# Nanobody swaps against a YezG family immunity protein

This site asks a binder to cover exposed nonpolar side chains while accommodating the acidic and basic groups beside them. It lies along a helix and neighboring strand of a YezG family immunity protein from Eubacteriales.

Target sequence: MMNDKIYQLIFDAVSDFLPEEWTDLIVYLEHGEEAYSYCFYVKTHGKYIKCFDLNIPEEKLLAAFARIEKKVSTERNKLDKCWSNMTMIIDGNGNMKTDFDYTDLSRGNYHYKKAWKKKYLV

Starting nanobody (VHH): EVQLVESGGGTVQPGGSLRLSCEVSGTTLPIILMGWDRQAPGKQRELVATITSDGYLEYADSVKGRFAISRDKDKNTVYLEMNNLKPEDTAVYYCDVILQIGSGLRLRESWGQGTQVTVSS

Computed backbone of the complex, before any changes:
């Protein structure tokens, strides 16, 4: 079981990057075999914008993701069955939900990411 | 191949001080985060302190005000100054780094072998 403080830490790490008005935040945390790949999408004015399109300096995004990974990998390594992807969803009312996937992504994630976008970026 | 070389561990009396160093070599990849974890016998590994490439500092509550992390970007070296040491600080201290691999937001973590710190009267 992941420590419930981790979700607040994830939000705090990215919250300064969010536009003034937003309704939904979707965080994508993928753990691969040798590396990890993180991103987030924020819904504002009815549309999802990927973190790379928010005019955030790359160094600040990388630093935030490194801080998240440091905490998340510690908690993930305590689990009997390690997820390959975690999706954290926060709506504009502050309600939070997490989904875990165990799909083997070691040989590529193209189809997984395509399905993920259809499922979550609604 | 990334190499992390830790130094500065040892045995001290309670209230004493130590300075840990970790030099990172064998890579030209950007270092995004440097830090220290520790693991005491019979306990889980815990974060002690981190510093990111943009200068963000983080400390475990148990060491705030007593420990200070810093880095020397020219030498790819991270330091941990430990003051007012207590018996509960006894642990193996591990240097760790997070590197940017490739041109995207892909990251990889690497760990050192650890250095023993013992605080005993």
């Amino acid at each position: 079981m992941m420590n419930d403080k981790i979700y607040q830490l994830i939000f705090d790490a990215v919250s300064d990057f969010l536009p003034e008005e937003w309704t939904d935040l979707i965080v994508y945390l993928e753990h691969g075999e040798e590396a990890y790949s993180y991103c987030f999408y924020v819904k504002t004015h009815g549309k999802y914008i990927k973190c790379f399109d928010l005019n955030i300096p790359e160094e600040k995004l990388l630093a935030a993701f490194a801080r998240i990974e440091k905490k998340v990998s510690t908690e993930r390594n305590k689990l009997d069955k390690c997820w390959s992807n975690m999706t954290m969803i926060i709506d504009g009312n502050g309600n939070m939900k997490t989904d875990f996937d165990y799909t083997d992504l070691s040989r590529g994630n193209y189809h997984y990411k395509k399905a993920w976008k259809k499922k979550y970026l609604v | 191949e990334v190499q992390l070389v830790e130094s500065g561990g040892g045995t001290v009396q309670p209230g004493g001080s130590l300075r840990l160093s970790c030099e990172v070599s064998g890579t030209t990849l950007p270092i995004i985060l440097m830090g220290w974890d520790r693991q005491a016998p019979g306990k889980q590994r815990e974060l002690v302190a981190t510093i990111t490439s943009d200068g963000y500092l983080e400390y475990a509550d148990s060491v705030k005000g007593r420990f200070a992390i810093s880095r020397d970007k020219d030498k790819n070296t991270v330091y941990l100054e430990m003051n007012n040491l207590k018996p509960e600080d006894t642990a193996v201290y591990y240097c760790d780094v997070i590197l940017q691999i490739g041109s995207g937001l892909r990251l990889r973590e690497s760990w050192g072998q650890g250095t023993q710190v013992t605080v005993s009267s």

All structures and binding effects here are computed predictions, not experimental findings. Numbering runs sequentially along each chain, with no antibody scheme. Swapped residues belong to the binder, and the partners they touch belong to the target. Each variant is built on, and compared with, the best design so far, and its swaps are kept only where stated.

## S103R

Ser103, in CDR3, has no steady contact with the target. With arginine there, predicted affinity is essentially unchanged. The longer side chain finds no lasting partner either, which probably explains the result.

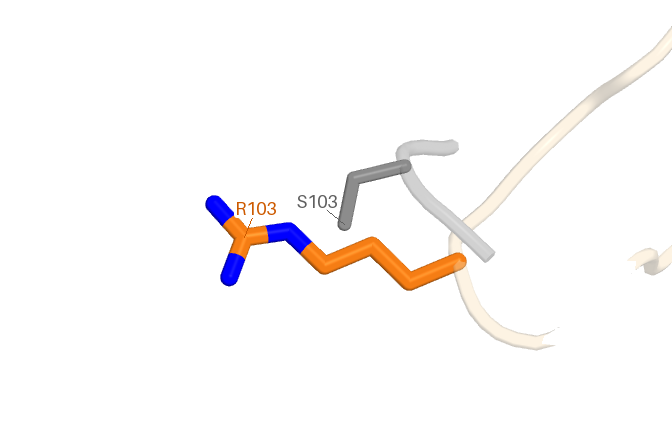
S103R, with the old side chain gray and the new orange; target residues, blue in close-ups, are too distant to appear here. Each close-up shows one of several predicted models, with close polar atoms joined by dashes; a bond that most other predictions lack is treated as absent in the text.

## Q100R+E109R

In CDR3, Gln100 grazes target Glu58 and Leu62, while Glu109 forms a salt bridge with Lys70 near the like-charged Glu69. The variant underperforms in silico.

Arg100 pairs with target Glu58 and Arg109 with Glu69. However, Arg109 also lies against Lys70, and binder Asp96 loses its packing there. Repulsion from that lysine may outweigh the new bridges.

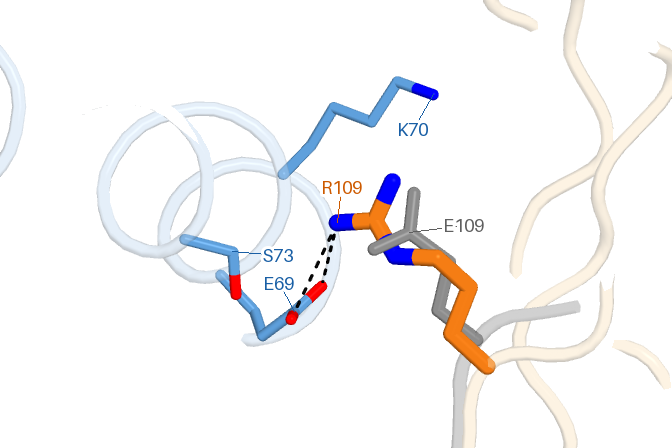
E109R beside target Glu69, Lys70 and Ser73.

## L105Y

Leu105 of CDR3 rests on a hydrophobic patch of Phe52, Leu61, Leu62 and Phe65. Tyrosine is predicted to boost binding, and L105Y is carried forward.

Tyr105 retains Phe52 and Leu62, trading the other contacts for packing and a hydrogen bond with target Glu58. An aromatic ring with a polar tip plausibly suits a greasy patch with an acidic rim.

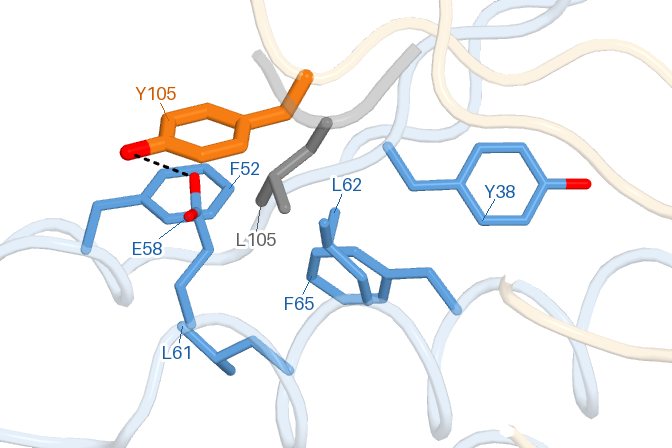
L105Y among target Phe52, Glu58, Leu61, Leu62 and Phe65.

## Y56T+I98V

Tyr56 in CDR2 lies against Arg67, and Ile98 in CDR3 against Ala66 and Lys70. The modelled interaction gets stronger, so both swaps join L105Y.

Thr56 still touches Arg67, while Val98 only brushes Tyr36 and Ala66. Binder Thr52 gains a hydrogen bond to Arg67, and binder Asp54 leaves Glu59 to touch Ala63 and form a salt bridge with Arg67. Smaller side chains may let CDR2 settle around this arginine, though neither swap can be credited alone.

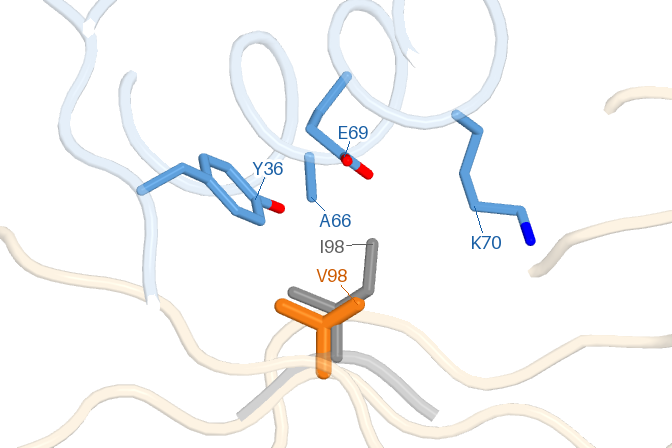
I98V near target Tyr36, Ala66, Glu69 and Lys70.

## D54N+Y105Q

Asp54 touches Ala63 and pairs with Arg67; Tyr105 covers target Phe52, Glu58 and Leu62. Predicted affinity decreases sharply.

Neutral Asn54 loses the salt bridge and merely skims Lys60, and binder Thr52 loses its bond to Arg67. Gln105 keeps only Phe52 and Leu62. Losses at either site could be responsible.

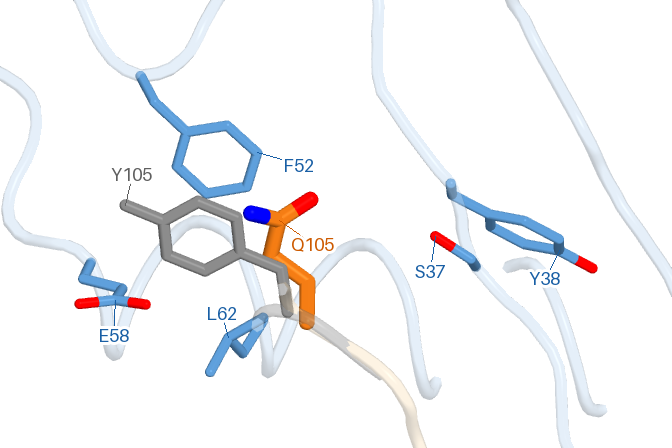
Y105Q with target Phe52, Glu58 and Leu62.

## I32P+Q100L

Ile32 of CDR1 sits against Leu62, as does Gln100, which also hydrogen-bonds to target Glu58. These swaps are predicted to diminish binding greatly.

No reliable bound arrangement emerges, so new contacts cannot be read. Proline may distort CDR1, and a leucine side chain cannot supply glutamine's hydrogen bond.

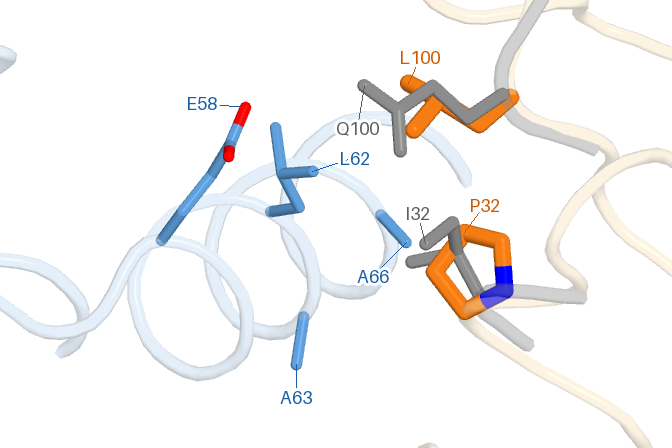
I32P+Q100L with target Glu58, Leu62, Ala63 and Ala66.

## L107Y

Leu107 in CDR3 contacts Tyr36 and Ala66, and its backbone hydrogen-bonds to that of Tyr36. With tyrosine, the modelled interaction gets much weaker.

Tyr107 preserves the Tyr36 contacts but touches Leu62 instead of Ala66, while binder Gln100 loses target Glu58 and Leu62. The ring may be too bulky for the space between strand and helix.

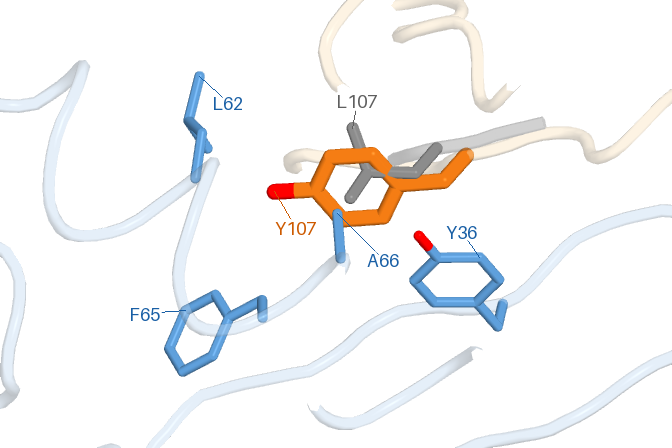
L107Y among target Tyr36, Leu62, Phe65 and Ala66.

## L33E+Y105D

Leu33 of CDR1 covers Ala66, and Tyr105 lies across target Phe52, Glu58 and Leu62. In silico, the variant underperforms by a wide margin.

Glu33 pairs with Lys70, but binder Asp37 loses its bridge to that lysine, and binder Glu58 its bridge to Arg67. Asp105 keeps Phe52 and bonds to Ser37 and Lys113, abandoning target Glu58 and Leu62. The new charge pairs apparently cannot repay these losses.

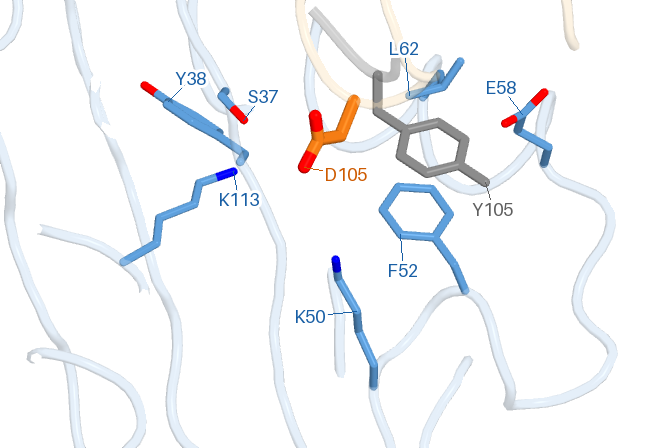
Y105D with target Ser37, Phe52, Glu58, Leu62 and Lys113.

## I32E

Ile32 makes a nonpolar contact with Leu62. With glutamate in its place, predicted affinity decreases steeply. The binder cannot be placed with confidence, perhaps because burying a charge against leucine is costly.

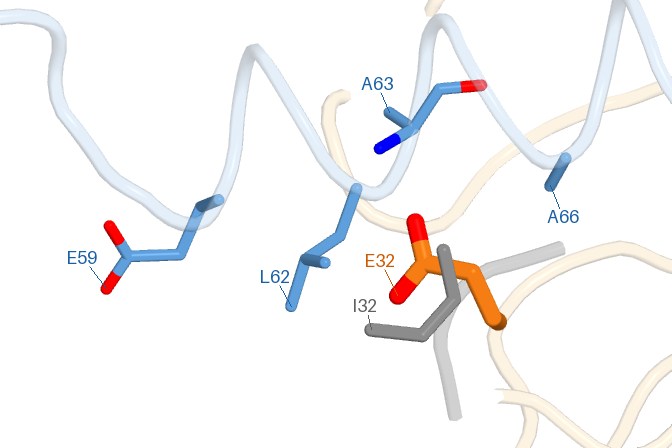
I32E near target Glu59, Leu62, Ala63 and Ala66.

## L33F+Y105V

Leu33 meets Ala66, while Tyr105 spans target Phe52, Glu58 and Leu62. The modelled interaction gets weaker.

Phe33 adds contact with Lys70, but binder Glu58 loses its bridge to Arg67, and Val105 falls short of target Glu58. Extra bulk at 33 or reduced reach at 105 could account for this.

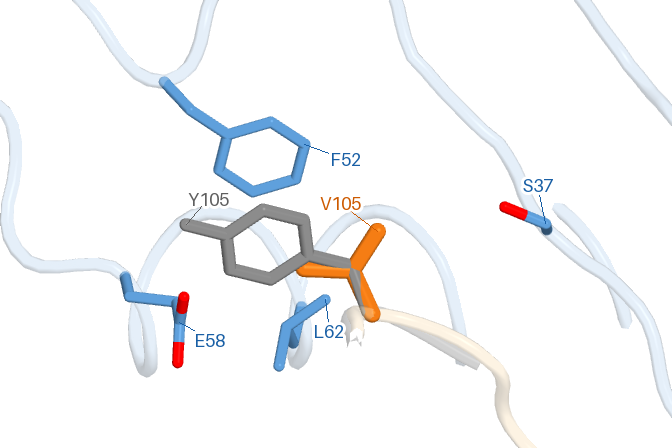
Y105V beside target Ser37, Phe52, Glu58 and Leu62.

## L107N

Leu107 lies between Tyr36 and Ala66, with a backbone bond to Tyr36. Asparagine is predicted to diminish binding severely.

The binder shifts, leaving Asn107 with only a glancing contact to Glu34, and binder Tyr105 comes off target Phe52 and Glu58. This suggests that leucine's nonpolar fit holds CDR3 in place.

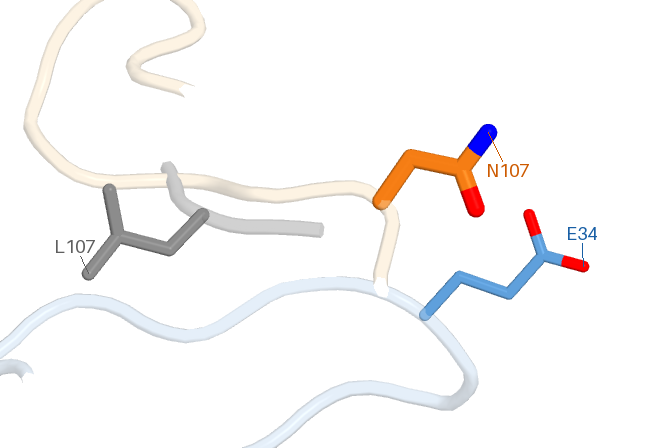
L107N near target Glu34, with the old binder overlaid on the new pose.

## E58D+E109Q

Binder Glu58, in CDR2, bridges both Arg67 and Lys71; Glu109 pairs with Lys70 near Glu69. Predicted affinity decreases.

The shorter Asp58 reaches only Arg67, and Gln109 has no charge to pair with Lys70. Binder Thr52 and Asp54 also lose their bonds to Arg67. A thinner network around the basic patch is the likely cause.

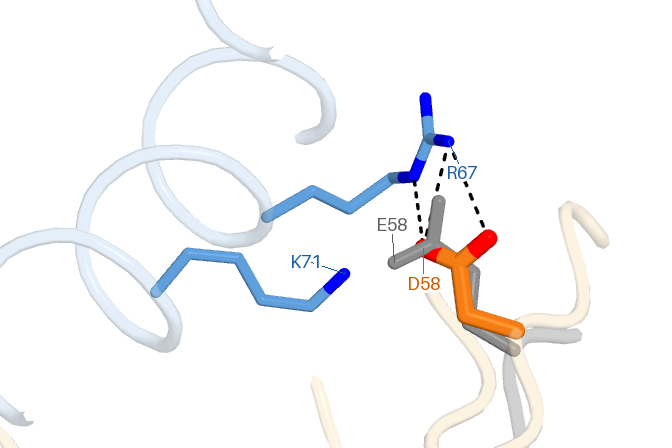
Binder swap E58D facing target Arg67 and Lys71.

## L33F+R106H

Leu33 rests on Ala66, and Arg106 of CDR3 lightly touches Ala35, Tyr36 and Ser37. This variant underperforms heavily in silico.

Phe33 reaches Lys70 and His106 hydrogen-bonds to Ser37, but binder Leu107 loses Ala66. Binder Glu58 loses its Arg67 bridge in both Phe33 variants, hinting that the ring disturbs the interface, although neither isolates it.

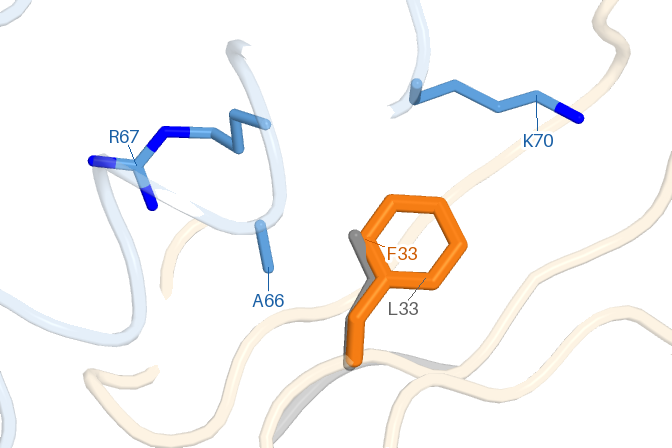
L33F against target Ala66, Arg67 and Lys70.

## Q100N+E109K

Gln100 bonds to target Glu58 and touches Leu62; Glu109 pairs with Lys70 beside Glu69. Predicted binding holds about level.

Asn100 hardly reaches its partners, whereas Lys109 pairs with Glu69, leans on Tyr36 and makes a backbone bond with Glu34. Gains and losses may cancel.

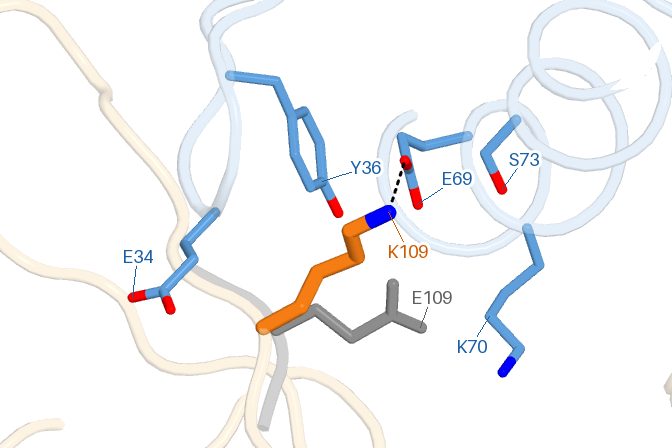
E109K with target Glu34, Tyr36, Glu69 and Lys70.

## D96A

Asp96 in CDR3 lies against Lys70 and forms a salt bridge with it. Alanine performs about equally in silico. Ala96 scarcely touches the lysine, but binder Asp37 and Glu109 still pair with it, so this bridge may be redundant.

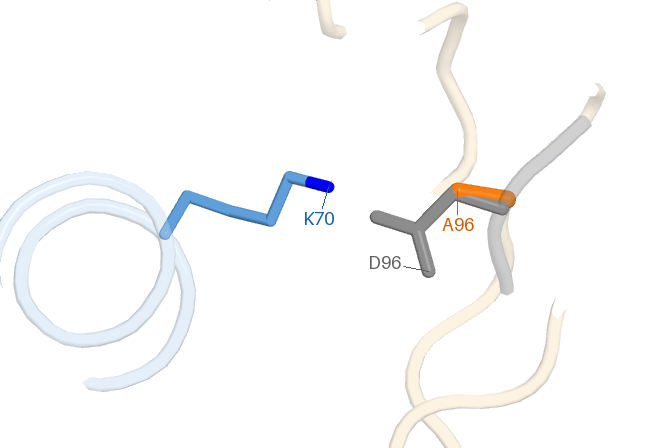
D96A beside target Lys70.

## V98M+L107I

Val98 brushes Tyr36 and Ala66, both of which Leu107 contacts fully. The modelled interaction gets far weaker.

Met98 presses on Tyr36, Ala66 and Lys70, while Ile107 keeps Tyr36 and the backbone bond but loses Ala66. Methionine may crowd this shared space, or isoleucine's branching may fit it poorly.

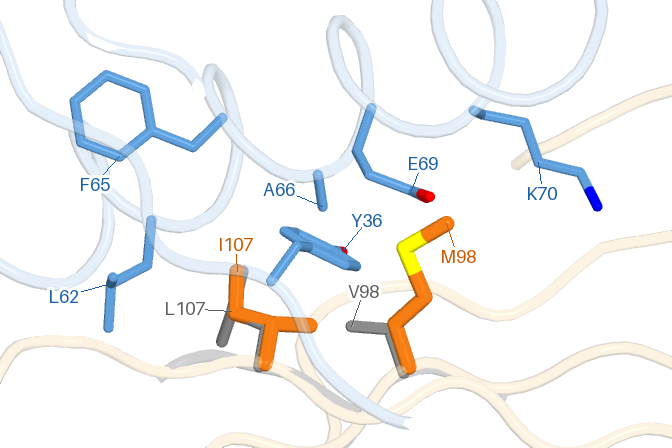
V98M+L107I among target Tyr36, Leu62, Ala66 and Lys70.

## R108Q

Arg108 of CDR3 has only marginal contact with Glu34 and Ala35. Glutamine leaves predicted affinity much the same. It skims the same residues, suggesting that the charge contributes little here.

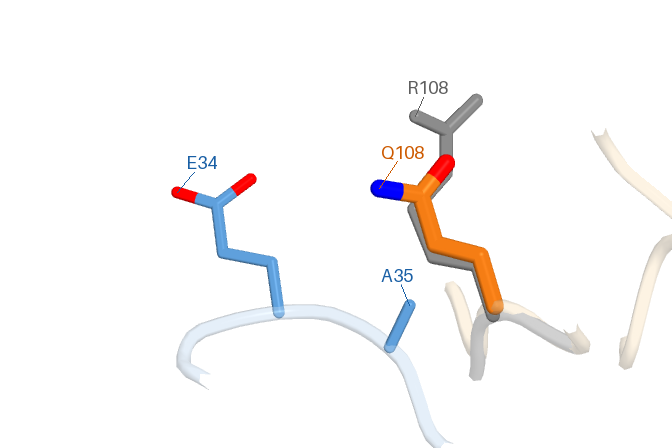
R108Q near target Glu34 and Ala35.

## I32Q+L107V

Ile32 contacts Leu62, and Leu107 engages Tyr36 and Ala66. Together the swaps are predicted to diminish binding drastically. No dependable complex is obtained, so contacts offer no explanation, though reduced nonpolar coverage at both sites is plausible.

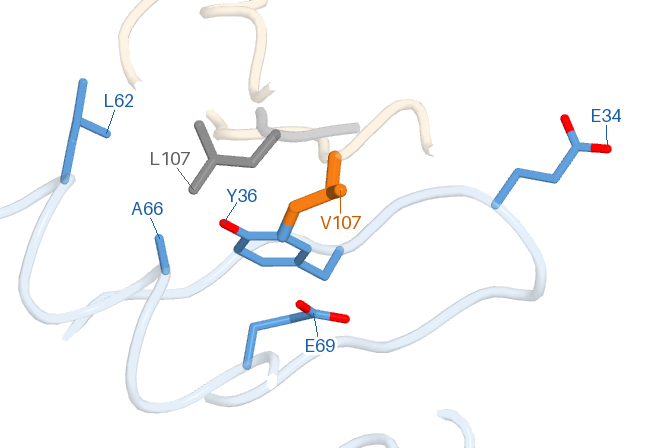
L107V with target Tyr36, Leu62 and Ala66.

## Y56T+I98V+L105Y and what the target wants

The best design overall carries Y56T+I98V+L105Y. It outperforms the starting nanobody in silico, and its interface is predicted with confidence.

Final sequence: EVQLVESGGGTVQPGGSLRLSCEVSGTTLPIILMGWDRQAPGKQRELVATITSDGTLEYADSVKGRFAISRDKDKNTVYLEMNNLKPEDTAVYYCDVVLQIGSGYRLRESWGQGTQVTVSS

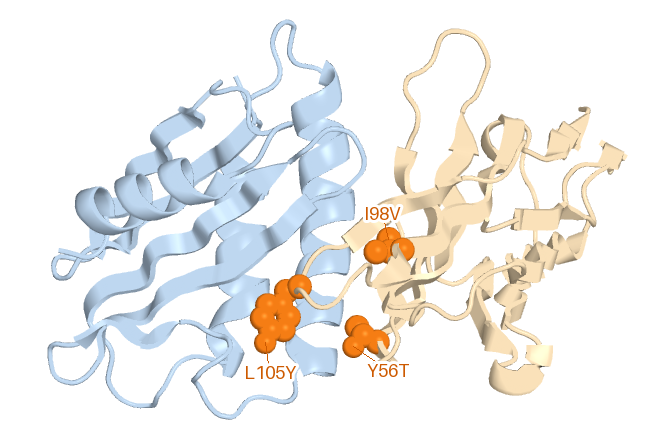
The final complex, with the target pale blue, the binder pale orange and the side chains of Y56T+I98V+L105Y as orange spheres.

The predictions favor nonpolar coverage of target Tyr36, Phe52, Leu62 and Ala66. Single swaps support binder Ile32 over an acid, tyrosine over leucine at 105, and Leu107 over either tyrosine or asparagine. Paired swaps, which are less conclusive, support keeping Leu33 and combining the smaller Thr56 and Val98.

They also favor acidic and hydrogen-bonding partners for the target's basic patch: binder Thr52, Asp54 and Glu58 around Arg67, the same Glu58 reaching Lys71, and framework Asp37 at Lys70. Binder positions 96, 103 and 108 tolerate the swaps tried, while results at 109 vary with the residue and the accompanying swap.

Predicted binding suffers in variants with proline or polar residues at binder position 32, glutamate or phenylalanine at 33, or any tested replacement of Leu107. Added salt bridges are no assurance of a predicted gain, especially when they cost existing packing or charge pairs.